The target is acylphosphatase from the PVC group.

Target sequence: MSAETTHLQARFHGRVQGVGFRFYTIQLARGYAVSGFVRNEADGTVWLEAEGEEAEVKRFLGALREGMSAFIRQCDETYGCREPQFSGFNLG

Starting nanobody, numbered sequentially rather than by an antibody scheme: QVQLQESGGGLVQAGGSLRLSCAVSGIILSGYILYWYRQAPGKQRELVAIIISADRTFYADSAKGRFTISRDNTKNTVYLQMDNLKPEDTAVYYCNAASIDGSYWGQGTQVTVSS

In silico complex, binder last:
């Protein structure tokens, strides 16, 4: 299907809630051609899904990890391919 | 032992400027990300600006083009320069220093912008 796009699923571990992580993510996303969402999880982690062209999604994730590196102990990431499902970049 | 003390708030007319200061003691700032938040009466606290490094700053849409966050390493102090102030900027402004090791808040400084 020519309408498929790269789909990133990422989970951030560390002191990632209550530190402006979601705000930073949304503002950062405005500089990239990505759509998706970011949310706090009950287990203390932050969950991220993003879609777009592969290179753009990877650059976005790289910038996010660098910018919030003081708070991230571990990031689990998985890439896939599917039809786009998101509009804009929002709080999830 | 860690202390953040905001100052520089006050009453100002619309279109005016203020420079907020947050003096930090008890930590070395290089390990921390620094934030300004604000909270208007009856509203949720909102993030205004972030400084990760001297050239890595981010702003809420309401602050872009009008506010500038900066730091002075010699004084262990972070600043928020606020220009072209509007009545909707009226709030208590808080500085926050945070890292994986902890998060520290100041007690806030009142900014009141009159028309």
């Amino acid at each position: 299907m020519s309408a498929e796009t790269t789909h990133l699923q990422a989970r951030f571990h560390g002191r990632v809630q209550g530190v402006g992580f979601r705000f930073y993510t949304i503002q950062l996303a405005r500089g990239y051609a990505v759509s998706g969402f970011v949310r706090n999880e009950a287990d203390g982690t932050v969950w991220l899904e993003a879609e777009g062209e592969e290179a753009e999604v990877k650059r976005f994730l790289g910038a996010l990890r660098e910018g919030m590196s003081a708070f991230i102990r571990q990031c689990d990431e998985t890439y896939g391919c599917r039809e786009p499902q998101f509009s804009g970049f929002n709080l999830g | 032992q860690v202390q953040l003390q905001e100052s520089g708030g006050g009453l100002v007319q619309a279109g005016g400027s203020l420079r907020l200061s947050c003096a930090v003691s008890g930590i070395i700032l290089s390990g921390y990300i620094l934030y300004w938040y604000r909270q208007a009466p009856g509203k949720q606290r909102e993030l205004v600006a972030i400084i990760i490094s001297a050239d890595r700053t981010f702003y809420a849409d309401s602050a872009k083009g009008r506010f500038t966050i900066s730091r002075d390493n010699t004084k262990n102090t972070v600043y928020l320069q606020m220009d072209n102030l509007k009545p909707e900027d009226t709030a208590v402004y808080y500085c926050n220093a945070a890292s994986i090791d902890g998060s520290y808040w100041g007690q806030g400084t009142q900014v009141t912008v009159s028309s």

The structures here are computed, not measured, so every effect on binding is a prediction.

Trial 1. Is the I52→T + Y59→R variant predicted to bind less well than the starting nanobody?

Result: No, about as well. In the binder's CDR2, I52 rests against target Y24 and G67, while Y59 only grazes target F23 and Q27. The variant cannot be placed reliably on the target, so the tie says little about either substitution. The starting design remains the incumbent.

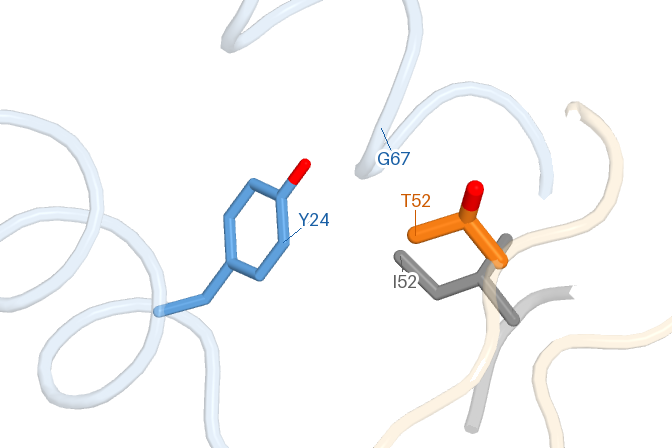
I52→T beside target Y24 and G67, with the old side chain gray, the new one orange and target residues blue. The close-ups each come from a single predicted structure, whose polar contacts are dashed; the description keeps to bonds found in a majority of the models.

Trial 2. Is F58→E + S99→N positive, negative or null for predicted affinity?

Result: Positive, most likely. In CDR2, F58 lies against target Y24; glutamate keeps that contact and adds target Q27, perhaps suiting a partly polar helix surface. In CDR3, residue 99 hydrogen-bonds to target R15 through its backbone with either side chain. Neither substitution can take sole credit, and both enter the incumbent.

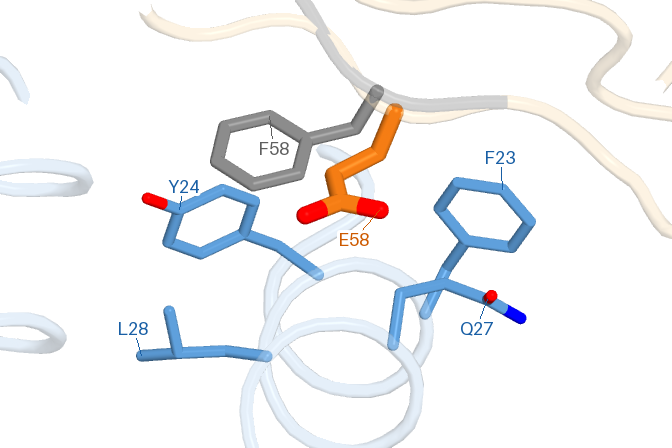
F58→E with target F23, Y24, Q27 and L28.

Trial 3. With Y35→N, would the binder be expected to hold the target more firmly?

Result: No, far less firmly. Y35, in CDR1, touches V19 in a target loop and hydrogen-bonds to its backbone. Asparagine can also form hydrogen bonds but is probably too short to span this gap, although the variant's pose is too uncertain to confirm that. Y35 stays.

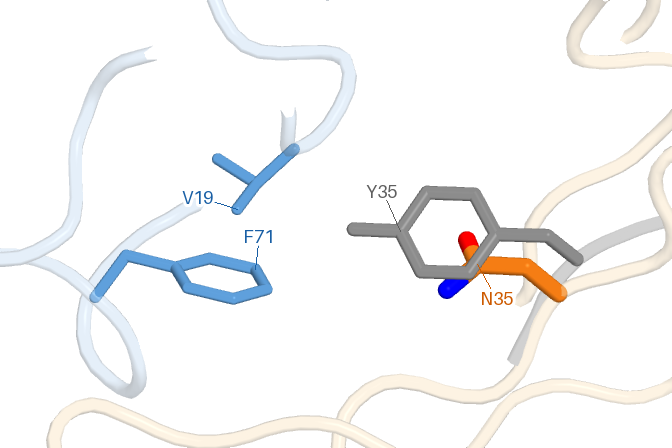
Y35→N with target V19 and F71.

Trial 4. What is the predicted net effect of E58→D on binding?

Result: A net loss. Aspartate in this CDR2 position still meets target Q27 but no longer reaches target Y24. The charge is unchanged, which suggests that glutamate's extra methylene supplies useful reach. E58 is kept.

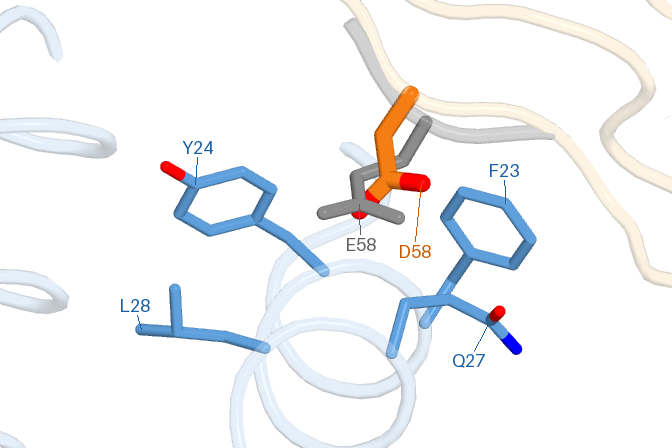
E58→D with target F23, Y24, Q27 and L28.

Trial 5. Is the I100→Y + G102→Y variant predicted to bind less well than the incumbent?

Result: Yes, far less well. In CDR3, I100 nestles against target F71 and R73 and shares a backbone hydrogen bond with target A70, while G102 skims target R15. The added rings may crowd the interface, or the loop may need glycine's flexibility. No trustworthy pose emerges to settle this, and both substitutions are dropped.

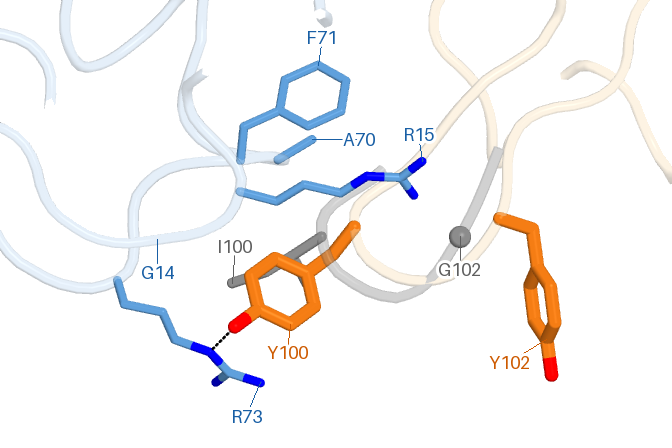
I100→Y + G102→Y with target G14, R15, A70, F71 and R73.

Trial 6. Would you rate I52→T alone as positive, negative or null for predicted affinity?

Result: Positive, most likely. Threonine keeps isoleucine's contacts with target Y24 and G67, and new ones appear elsewhere: binder I50 meets target Y24, binder R56 meets target L28, and the backbone of binder G102 hydrogen-bonds to target R15. A smaller, more polar residue may let CDR2 settle better. Trial 1 included Y59→R and lacked E58 and N99, so its tie is no contradiction. T52 joins the incumbent.

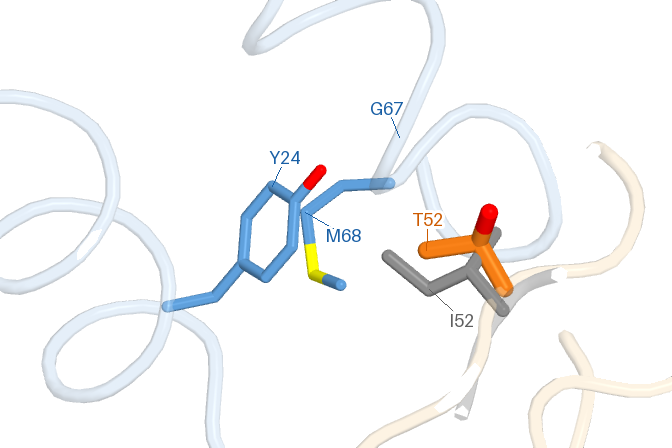
I52→T with target Y24, G67 and M68.

Trial 7. If the binder carried T52→I + S103→H, would its modeled grip be firmer?

Result: No, much weaker. Residue 52 still touches target Y24 and G67, and CDR3 residue 103 still only brushes target R15. Binder R56 gains a salt bridge with target E66 but leaves target L28, and binder I50 loses target Y24. Undoing the previous substitution plausibly accounts for some of the loss, though histidine may contribute. The incumbent stands.

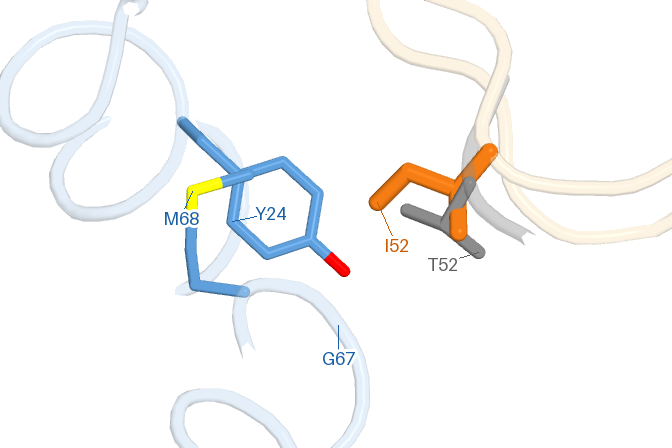
T52→I with target Y24, G67 and M68.

Trial 8. What does Y59→A do, on balance, to predicted binding?

Result: It has no net effect. Tyrosine and alanine alike make only glancing contact with target F23 and Q27, so this CDR2 ring seems to add little, even though it sits next to the sensitive position 58. The incumbent retains Y59.

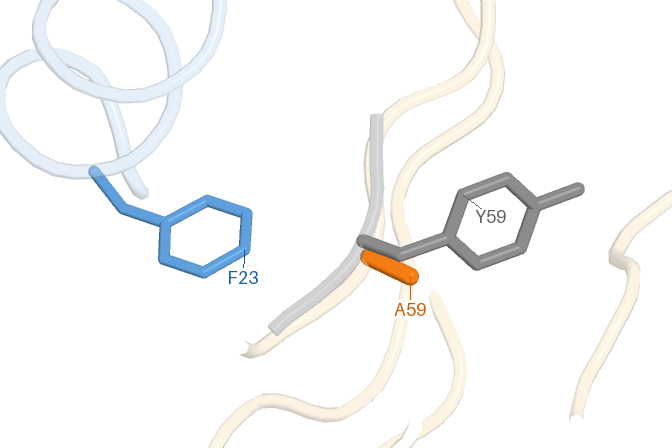
Y59→A near target F23.

Trial 9. Does the E58→R variant bind less well than the incumbent in the model?

Result: Yes, far less well. Arginine keeps target Y24 and Q27 and even reaches target L28. However, binder R56 loses its hydrogen bond to target Y24 and its contact with target L28, forming a salt bridge with target E66 instead. A long, positive side chain may displace its like-charged neighbor. Touching more of the target does not ensure a gain, and E58 remains.

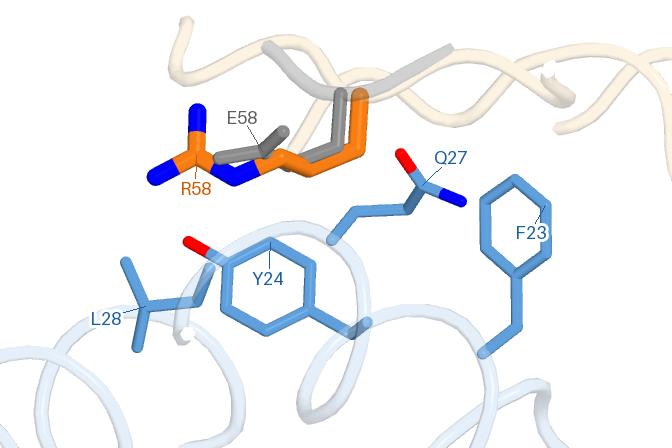
E58→R with target F23, Y24, Q27 and L28.

Trial 10. Is I50→V + S103→P likely to be positive, negative or null for computed affinity?

Result: Strongly negative, most likely. I50, in CDR2, leans on the rings of target F23 and Y24, whereas S103 is marginal to target R15. Valine may leave a gap, and proline may distort CDR3. With the variant's placement unresolved, both explanations are conjecture. Neither substitution is kept.

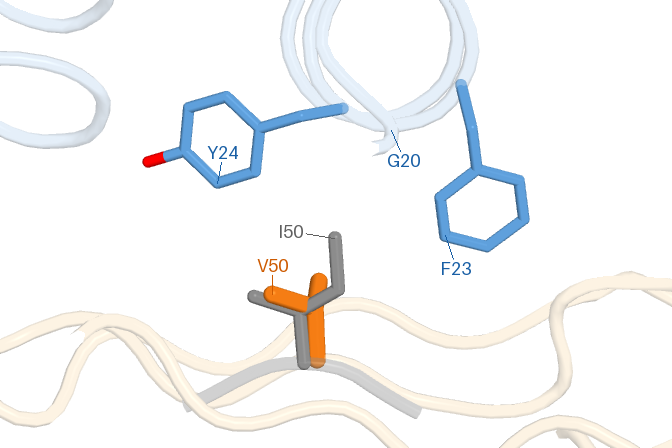
I50→V with target G20, F23 and Y24.

Trial 11. Given L29→I, would the binder be predicted to hold on more firmly?

Result: No, about as firmly as before. Neither side chain at this CDR1 position engages the target consistently, so exchanging similar hydrophobic residues probably leaves the interface undisturbed. L29 stays.

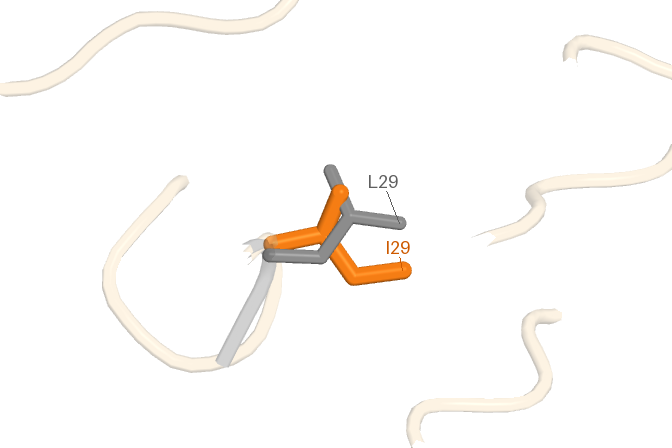
L29→I, with no target residue close enough to be drawn.

Trial 12. What net change in binding is expected from I33→T?

Result: A net gain. In CDR1, I33 touches target M68, A70 and F71, while threonine keeps only F71. Binder T52 now hydrogen-bonds to the backbone of target G67, and binder R56 forms a salt bridge with target E66. In exchange, R56 gives up its hydrogen bond to target Y24 and its contact with target L28, and binder Y35 loses target F71. Less bulk at 33 may let the neighboring threonine approach the target backbone. T33 is carried forward.

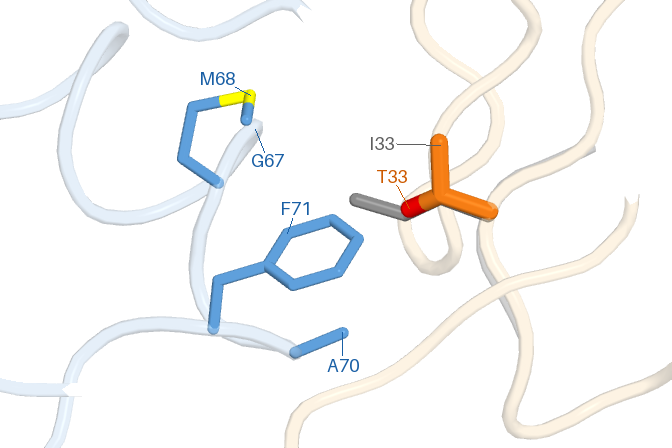
I33→T with target G67, M68, A70 and F71.

Trial 13. Is the T52→V + R56→F variant expected to bind less well than the incumbent?

Result: Yes, far less well. Valine resembles threonine but lacks its hydroxyl; it still touches target G67, yet loses the hydrogen bond there and the contact with target Y24. Phenylalanine replaces R56's salt bridge to target E66 with simple contact and misses target Y24 and A63. Binder A54 also parts from target E66. Removing polar partners from CDR2 probably hurts, but the blame cannot be divided. Both substitutions are discarded.

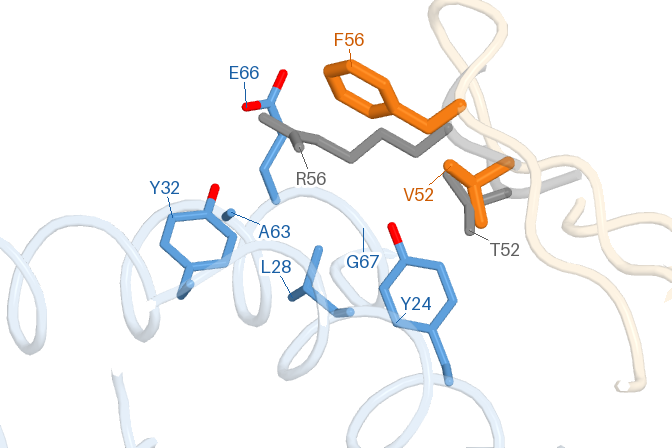
T52→V + R56→F with target Y24, L28, Y32, A63, E66 and G67.

Trial 14. How would you rate A98→K + I100→M for predicted affinity: positive, negative or null?

Result: Positive, most likely. In CDR3, A98 touches only target F71, while lysine also reaches target V19. Methionine keeps target F71 and adds target R15, although I100's backbone hydrogen bond with target A70 disappears. Binder R56 also picks up target G67. Long, flexible side chains may fill this region better, though their separate contributions are unknown. Both pass into the incumbent.

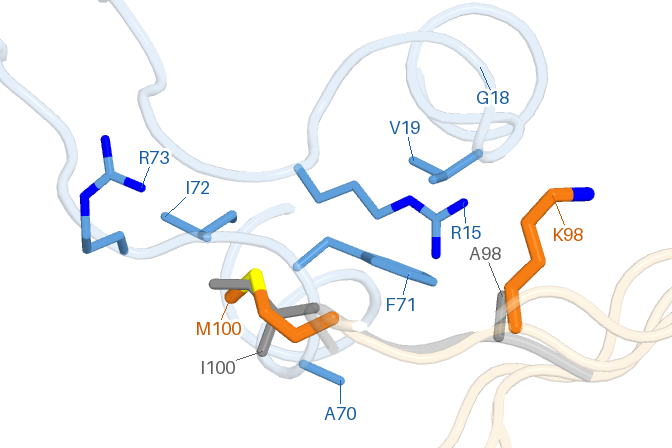
A98→K + I100→M with target R15, G18, V19, A70, F71, I72 and R73.

Trial 15. Would R56→S + S103→D give the binder a firmer predicted hold?

Result: No, much the same hold. Serine gives up target G67 and the salt bridge with target E66, but stays against target Y24 and hydrogen-bonds to it. Aspartate turns a faint contact with target R15 into a salt bridge, and binder I50 regains target Y24. Gains and losses may cancel, or neither salt bridge may matter much. The incumbent is unchanged.

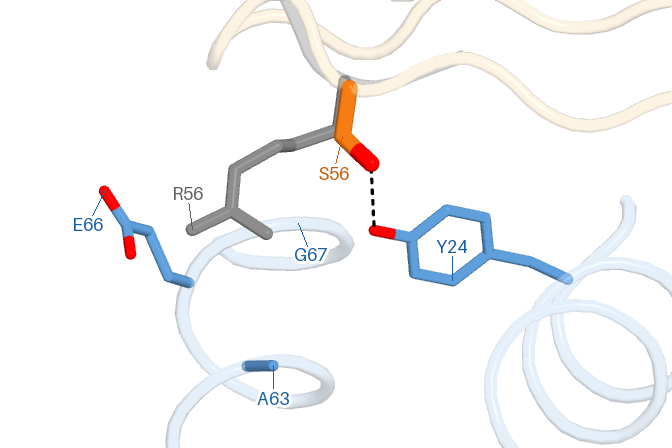
R56→S with target Y24, A63, E66 and G67.

Trial 16. What is the net effect on modeled binding when the incumbent takes R56→P?

Result: A net loss. Proline scarcely reaches target Y24 and loses target G67 and the salt bridge with target E66. Binder T52 also loses its hydrogen bond to target G67, and binder A54 separates from target E66. Since serine is tolerated, at least alongside D103, proline's constrained backbone may be disturbing CDR2 beyond the loss of charge. R56 stays.

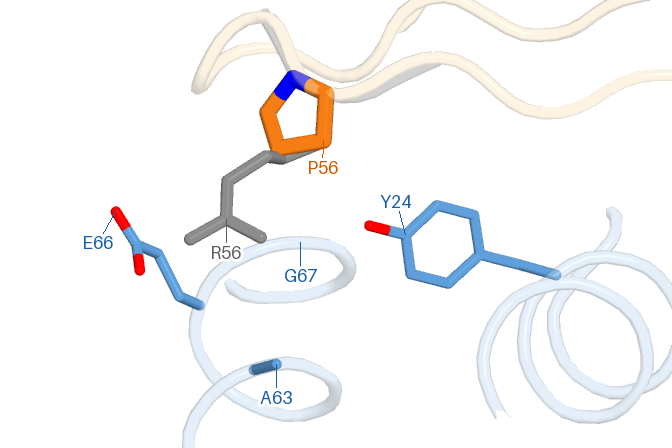
R56→P with target Y24, A63, E66 and G67.

The best design overall comes from trial 14 and carries I33→T + I52→T + F58→E + A98→K + S99→N + I100→M. It is predicted to bind far better than the starting nanobody, with a confidently modeled interface.

Final sequence: QVQLQESGGGLVQAGGSLRLSCAVSGIILSGYTLYWYRQAPGKQRELVAIITSADRTEYADSAKGRFTISRDNTKNTVYLQMDNLKPEDTAVYYCNAKNMDGSYWGQGTQVTVSS

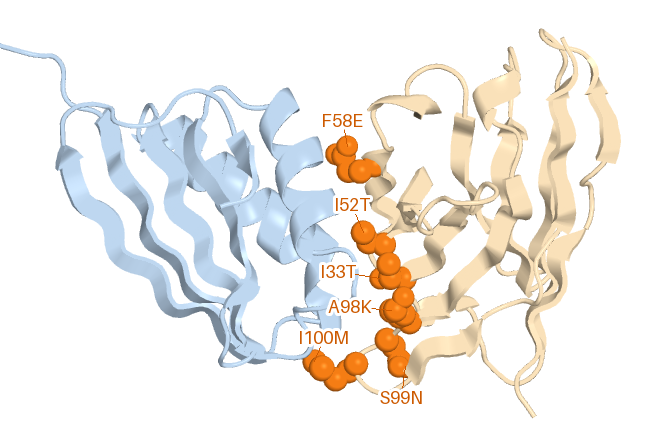
The final complex, with the target pale blue, the binder pale orange and side chains that differ from the start as orange spheres.

So what does this target want from a binder? On the helix bearing target F23, Y24 and Q27, the predictions favor hydrophobic cover for F23, supplied by binder L47, I50 and A60, and a glutamate at binder 58 long enough to meet both Y24 and Q27. Framework residues D61 and K64, never varied here, add a salt bridge to target R30 and a hydrogen bond to target Q27, respectively.

Around target E66, G67 and F71, they favor small threonines at binder 33 and 52, the latter hydrogen-bonding to the G67 backbone, and a polar residue at 56, such as arginine paired with E66. Toward the target's loop, they favor tyrosine at binder 35 to reach the V19 backbone, the flexible pair K98 and M100 against F71, and CDR3 backbone hydrogen bonds to R15 from N99 and G102.

The predictions disfavor asparagine at binder 35, aspartate or arginine at 58, and proline at 56. They also disfavor, though only as tested pairs, tyrosines at 100 and 102, V50 with P103, I52 with H103, and V52 with F56. Binder positions 29 and 59, which have little or no contact with the target, appear indifferent to the substitutions tried.